Variants of a minibinder against an OmpR/PhoB-type domain

The target was an OmpR/PhoB-type domain-containing protein from Alicyclobacillaceae.

Target sequence: MGHDKESHISLGDDCYIDLDGAVLIKDGEVRYLTPIAFHLFRFLAEHIGEVVSSDDLFRRGWGKETMAQRDELYVFIRQIRIQLEDDPNDPMCLKTLRRRGYVLLARKKHGSGCTV

Starting binder sequence: GLEEELKGLLAEHQRLVNESEYGNYKHALIIWNITIQMQQLLKYFDPNDPKVKKAYKKLERAKKKVLRKAKKYRRKMRKKLRKVERKIAKVEAQ

Co-folded model of the target and the binder:
């Protein structure tokens, strides 16, 4: 347990990214994301608690953006929420802040929910 | 009373936010699928072939149409959200 923590990004209660495996570990279960979704998710996790603009998140995800549209971001946000959230339709961790972008908050399994 | 009215308005606001995000996802899924088809067309066929250029341009037009629909949808949802936000502000000022 302790030897793997340096390769982990904690996401709160029973939730972390395993950088070596490029996977999400939630409630002891391995959860897989597509490469683009994982890349975006890792970036959000590295800025946990910080608002990331939609433009910045889009630029991070697409190095070659000739065909990609900013609207495609909604697909990958949903993919992350499906794996991360207890209810993807009522997210508690990966929140949208209107007119600002997205914020990833630490998971709270017991007690109060994630803060904005 | 005002407290119960505010509670109802805040619930409606959250419902509209969730609805708006789901609608944005649905439009984006269509846009993404068209983008994949455009990428596959250039990957598996000769991009200088006139038939490939024609097919690509058709996909590009379809993508632009869905982008316009998505923008219109966002504008519609923004209006609904602003209406509720103005009602909330009026109640909070009392």
């Amino acid at each position: 347990m302790g030897h793997d923590k340096e390769s982990h990004i904690s996401l709160g209660d029973d939730c972390y990214i395993d950088l070596d495996g490029a996977v999400l570990i939630k409630d002891g279960e391995v959860r897989y994301l597509t490469p683009i979704a994982f890349h975006l998710f890792r970036f959000l996790a590295e800025h946990i608690g910080e608002v990331v603009s939609s433009d910045d998140l889009f630029r991070r995800g697409w190095g070659k953006e000739t065909m990609a549209q900013r609207d495609e971001l909604y697909v990958f946000i949903r993919q992350i929420r499906i794996q991360l959230e207890d209810d993807p339709n009522d997210p508690m961790c990966l929140k949208t802040l209107r007119r600002r972008g997205y914020v990833l908050l630490a998971r709270k399994k017991h007690g109060s929910g994630c803060t904005v | 009373g005002l407290e119960e009215e505010l509670k109802g308005l805040l619930a409606e606001h959250q419902r509209l936010v969730n609805e708006s995000e789901y609608g944005n996802y649905k439009h984006a899924l269509i846009i993404w699928n068209i983008t994949i088809q455009m990428q596959q067309l250039l990957k598996y066929f000769d991009p200088n072939d006139p038939k490939v250029k024609k097919a690509y341009k058709k996909l590009e037009r379809a993508k632009k149409k869905v982008l316009r629909k998505a923008k219109k949808y966002r504008r519609k949802m923004r209006k609904k959200l602003r209406k509720v936000e103005r009602k909330i502000a009026k109640v909070e000022a009392q």

Nothing was measured at the bench, and all structures and effects on binding described here are computational predictions.

The first round combined E21W and W32Y in the binder's first helix. Glu21 formed a salt bridge with target Arg81 and lay against target Thr96, to which it was hydrogen-bonded, while Trp32 rested on target Glu72, Val75 and Phe76. The pair scored below the starting design, which remained the incumbent. The variant could not be placed reliably on the target. Losing the salt bridge was a plausible cause, but the effects of the two edits could not be separated.

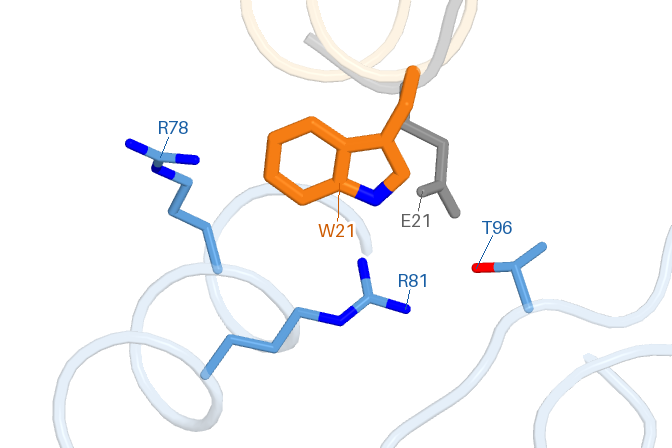
E21W overlaid on the earlier design's pose, with the old side chain in gray, the new one in orange, and target Arg81, Thr96 and Arg78 in blue. The close-ups each come from a single predicted structure, whose polar contacts are dashed; the description keeps to bonds found in a majority of the models.

Round two made R74N in the second helix, where binder Arg74 paired with target Asp71. The result was a predicted loss, and the binding geometry became uncertain. Asparagine is neutral and much shorter than arginine, so it probably could not replace that ion pair.

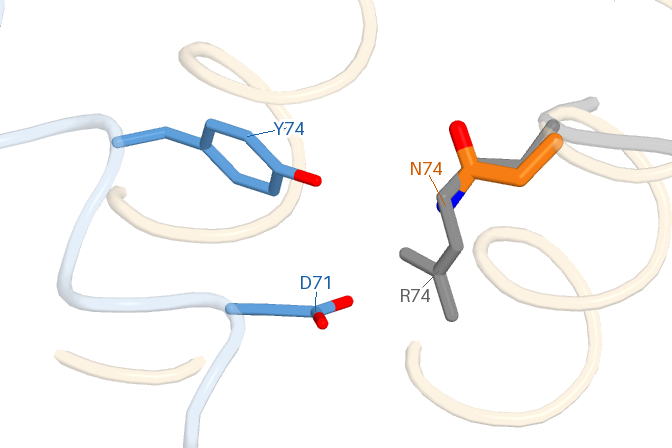
R74N near target Asp71 and Tyr74, overlaid on the earlier pose.

In round three, R74V and E85L exchanged two charged residues of the second helix for hydrophobic ones. Arg74 had bridged to target Asp71, and Glu85 to target Arg98 and Arg99. The modelled interaction got weaker, and no dependable pose emerged. Neither new side chain could pair with a charge, which may explain the loss, although the share due to each was unknown.

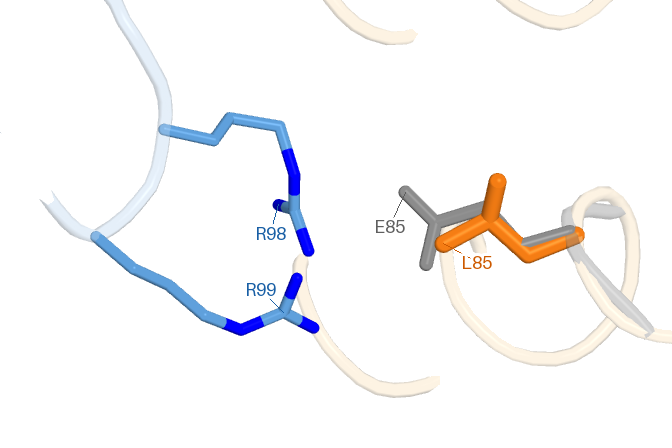
E85L near target Arg98 and Arg99, overlaid on the earlier pose.

Round four introduced Y25N in the first helix, replacing a ring that lay against target Val75 and Arg78. This edit was predicted to weaken binding. The new contacts were unresolved, but a small amide would be expected to cover the valine and the long arginine side chain less well than an aromatic ring.

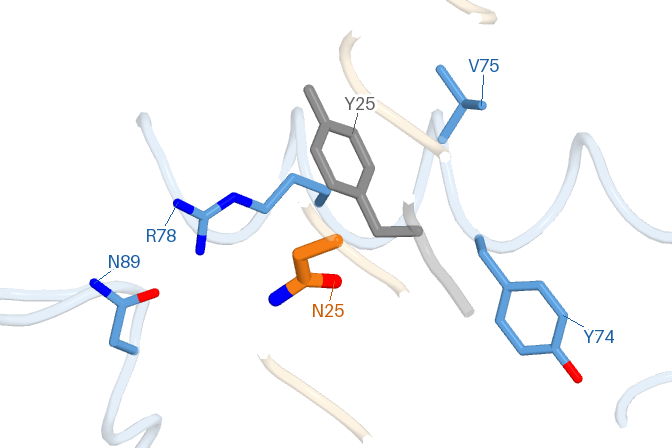
Y25N with target Tyr74, Val75, Arg78 and Asn89.

Round five paired N24A with E85Q. Binder Asn24, in the first helix, touched target Tyr74, and binder Glu85 engaged target Arg98 and Arg99. The variant scored below the incumbent and lacked a trustworthy pose. Glutamine keeps the shape of glutamate without its charge, suggesting an electrostatic cost, though shortening residue 24 could also have contributed.

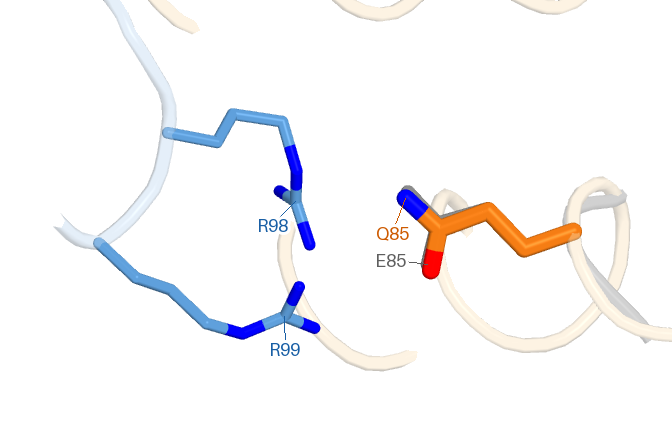
E85Q beside target Arg98 and Arg99, superimposed on the earlier pose.

Round six returned to the binder's salt bridge with target Asp71, this time with R74H. A predicted loss followed, with the histidine's contacts left in doubt. Histidine is mostly uncharged at neutral pH and, like asparagine, probably lacked both the charge and the reach of arginine.

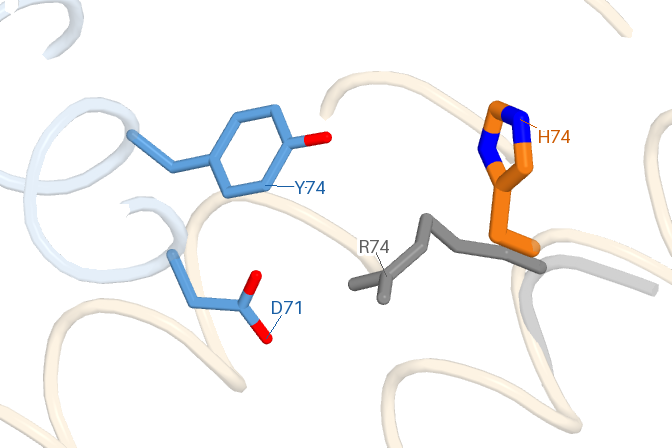
R74H beside target Asp71 and Tyr74, superimposed on the earlier pose.

The only edit in round seven was E85M, at the binder's contact with target Arg98 and Arg99. It weakened the modelled interaction, and the complex had no well-defined arrangement. Methionine is long and flexible but neutral, so this single change suggested that length could not substitute for a negative charge here.

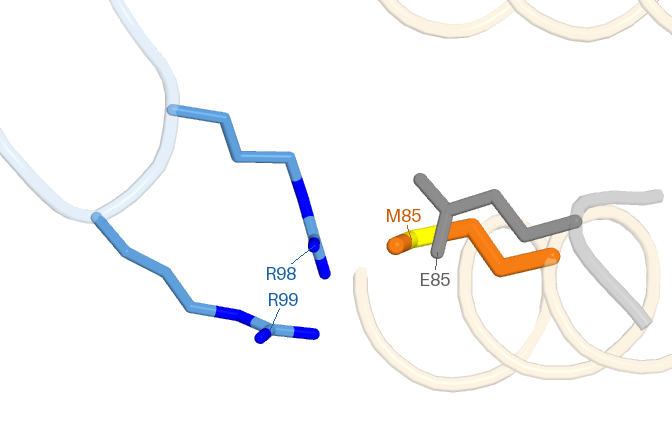
E85M with target Arg98 and Arg99.

Round eight reversed a charge with E21R, at the binder residue that had engaged target Arg81 and Thr96. The variant scored below the incumbent. Its position on the target was unreliable, but an arginine facing Arg81 would be expected to turn attraction into repulsion. Loss of the carboxylate was also common to this round and the first.

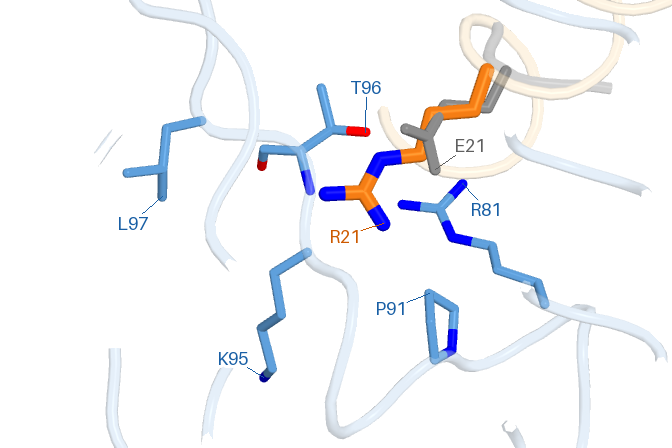
E21R near target Arg81, Pro91 and Thr96, overlaid on the earlier pose.

In round nine, N24W put a large indole where the binder's small amide had touched target Tyr74. The edit was predicted to weaken binding, and no convincing pose was obtained. Tryptophan may have been too bulky for the site, although there were no contacts to confirm this.

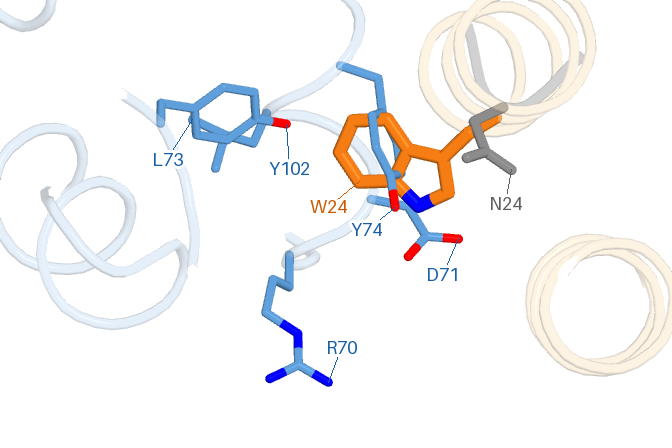
N24W near target Asp71, Tyr74 and Tyr102, overlaid on the earlier pose.

Round ten made E85R, replacing the binder's acidic partner for target Arg98 and Arg99. The modelled interaction became weaker, with no settled placement of the binder. A third arginine would probably be repelled by the other two, and this variant, like those with leucine, glutamine or methionine here, had given up the negative charge.

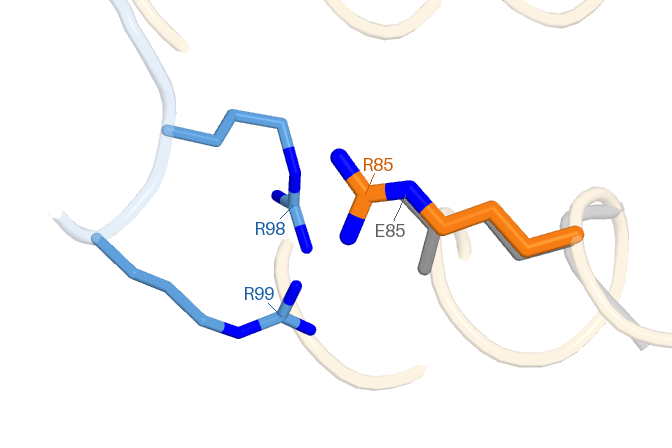
E85R beside target Arg98 and Arg99, superimposed on the earlier pose.

Round eleven tried Y25E, placing an acid where the binder's tyrosine had covered target Val75 and Arg78. This brought a predicted loss and left the new contacts undetermined, so the starting design was still the incumbent. Glutamate could in principle pair with Arg78, but the results with glutamate and asparagine together suggested that the ring's broad surface mattered more.

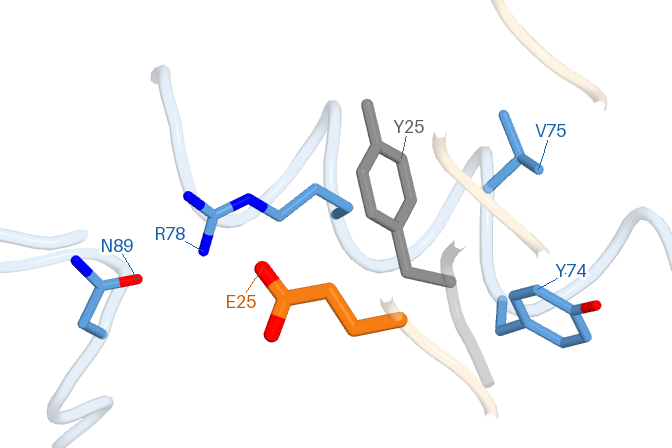
Y25E with target Tyr74, Val75, Arg78 and Asn89.

Round twelve combined N24Y and W32H in the first helix. Asn24 had touched target Tyr74, and Trp32 had rested on target Glu72, Val75 and Phe76. The predicted gain was large, and both edits were carried forward in a new incumbent. Tyr24 lay against target Tyr74, while His32 kept the tryptophan's neighbours and added a hydrogen bond to target Glu72. Elsewhere, binder Asn18 gained a hydrogen bond to target Asp90.

Tyrosine may have offered ring-to-ring contact without the bulk of tryptophan, and histidine may have suited a patch that is partly acidic and partly hydrophobic. Neither edit was tried alone, so the gain could be assigned only to the pair.

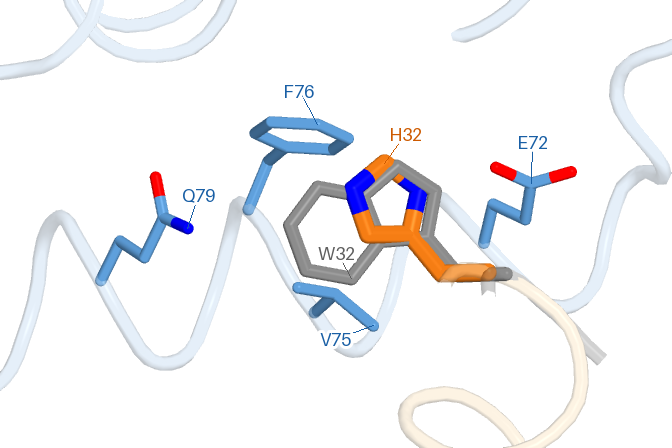
W32H with target Glu72, Val75, Phe76 and Gln79.

Round thirteen introduced Q39R further along the first helix, where Gln39 leaned on target Met67. The variant scored about level with the incumbent and was not retained. Arg39 kept the methionine contact and formed a salt bridge with target Glu65. The cost of desolvating and ordering the charged side chains may have offset the value of that bridge.

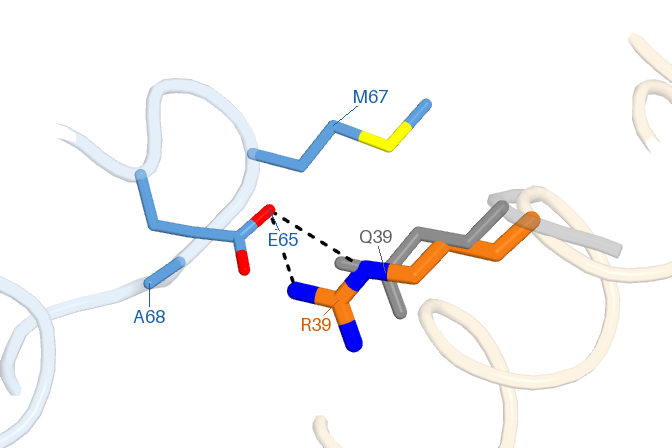
Q39R with target Glu65, Met67 and Ala68.

In round fourteen, Y56F removed the hydroxyl from a tyrosine in the second helix that only grazed target Met67. The edit was predicted to strengthen binding and became part of the incumbent. Phe56 now sat against Met67, probably because a wholly nonpolar ring could settle beside the methionine without having to accommodate a polar group.

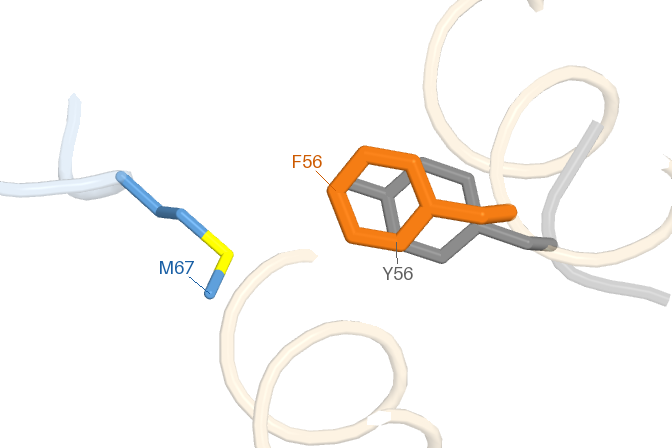
Y56F with target Met67.

Round fifteen made A28N in the first helix, enlarging a residue whose methyl group lay against target Tyr74. The variant scored far below the incumbent and was discarded. It could not be positioned with any confidence. The helix probably approached the target too closely here to admit a larger, polar side chain.

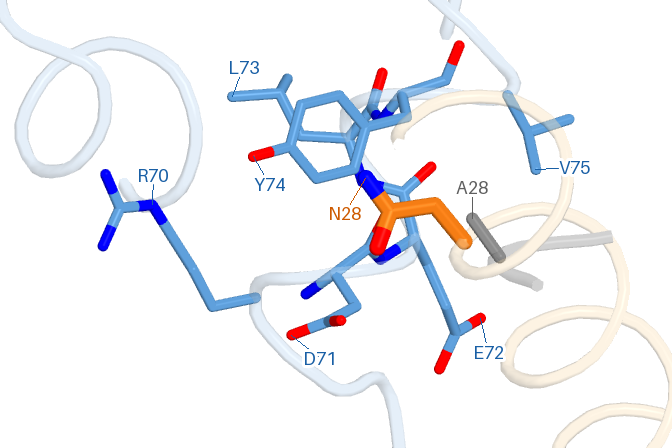
A28N near target Asp71, Tyr74 and Val75, overlaid on the earlier pose.

Round sixteen tested N18H in the first helix, where Asn18 made hydrogen bonds to target Asp90 and to the backbone of target Asn89. Predicted binding was essentially unchanged, and the incumbent kept its asparagine. His18 preserved the backbone bond and lay against both target residues, while binder Gln14 took over the hydrogen bonding to Asp90. The two arrangements appeared to be of similar value.

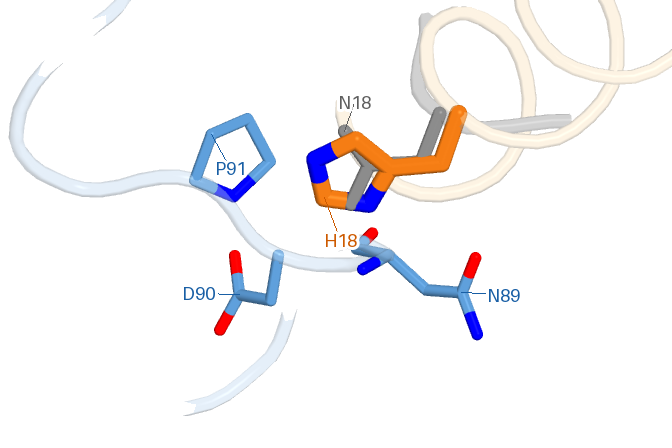
N18H with target Asn89, Asp90 and Pro91.

Round seventeen made K63R in the second helix, where Lys63 donated a hydrogen bond to the backbone of target Met67 and lay along target Gln69. The modelled interaction got stronger, and the edit was kept. Arg63 made the same contacts, so these did not explain the gain, though its broader guanidinium group may have offered better hydrogen-bond geometry.

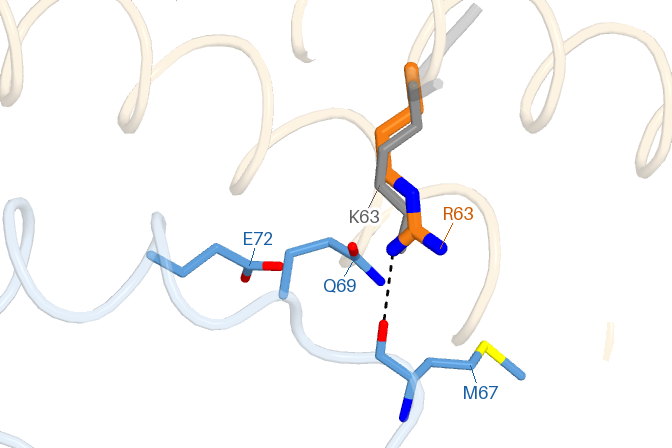
K63R with target Met67, Gln69 and Glu72.

The best design overall carried N24Y, W32H, Y56F and K63R. It had a confidently predicted interface and scored far above the starting design.

Final binder sequence: GLEEELKGLLAEHQRLVNESEYGYYKHALIIHNITIQMQQLLKYFDPNDPKVKKAFKKLERARKKVLRKAKKYRRKMRKKLRKVERKIAKVEAQ

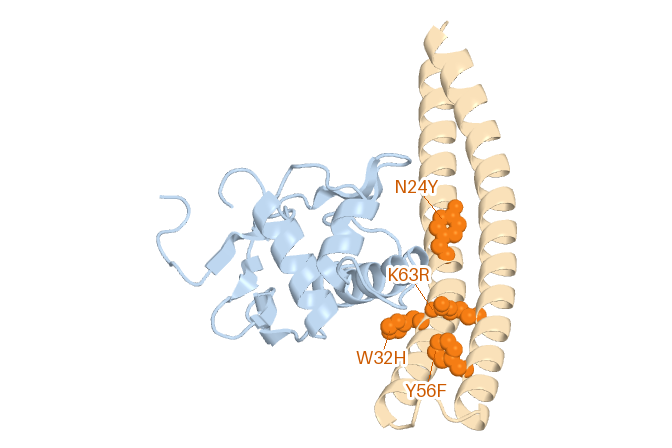
The whole final complex, with the target in pale blue, the binder in pale orange, and side chains that differ from the start as orange spheres.

Taken together, the predictions favored a binder that matched the target's charges at three sites: Glu21 against target Arg81, Arg74 against target Asp71, and Glu85 against target Arg98 and Arg99. Every variant that neutralized or reversed one of these charges brought a predicted loss. An additional salt bridge to target Glu65 made no appreciable difference.

Along the target helix running from Asp71 to Arg81, the predictions favored side chains of well-matched size: an aromatic ring at binder position 25 over target Val75 and Arg78, a small alanine at position 28, and the combination of Tyr24 against target Tyr74 with His32 bonded to target Glu72. At the target's Met67 loop they preferred nonpolar Phe56, which joined binder Thr35, Met38, Gln39 and Leu42 around the methionine, and arginine over lysine at position 63 as the donor to its backbone. Binder position 18 accepted either asparagine or histidine. Besides breaking the original charge pairs, the changes that the predictions disfavored were replacing Tyr25 with a smaller polar residue, placing tryptophan at position 24, and, markedly, enlarging Ala28 to asparagine.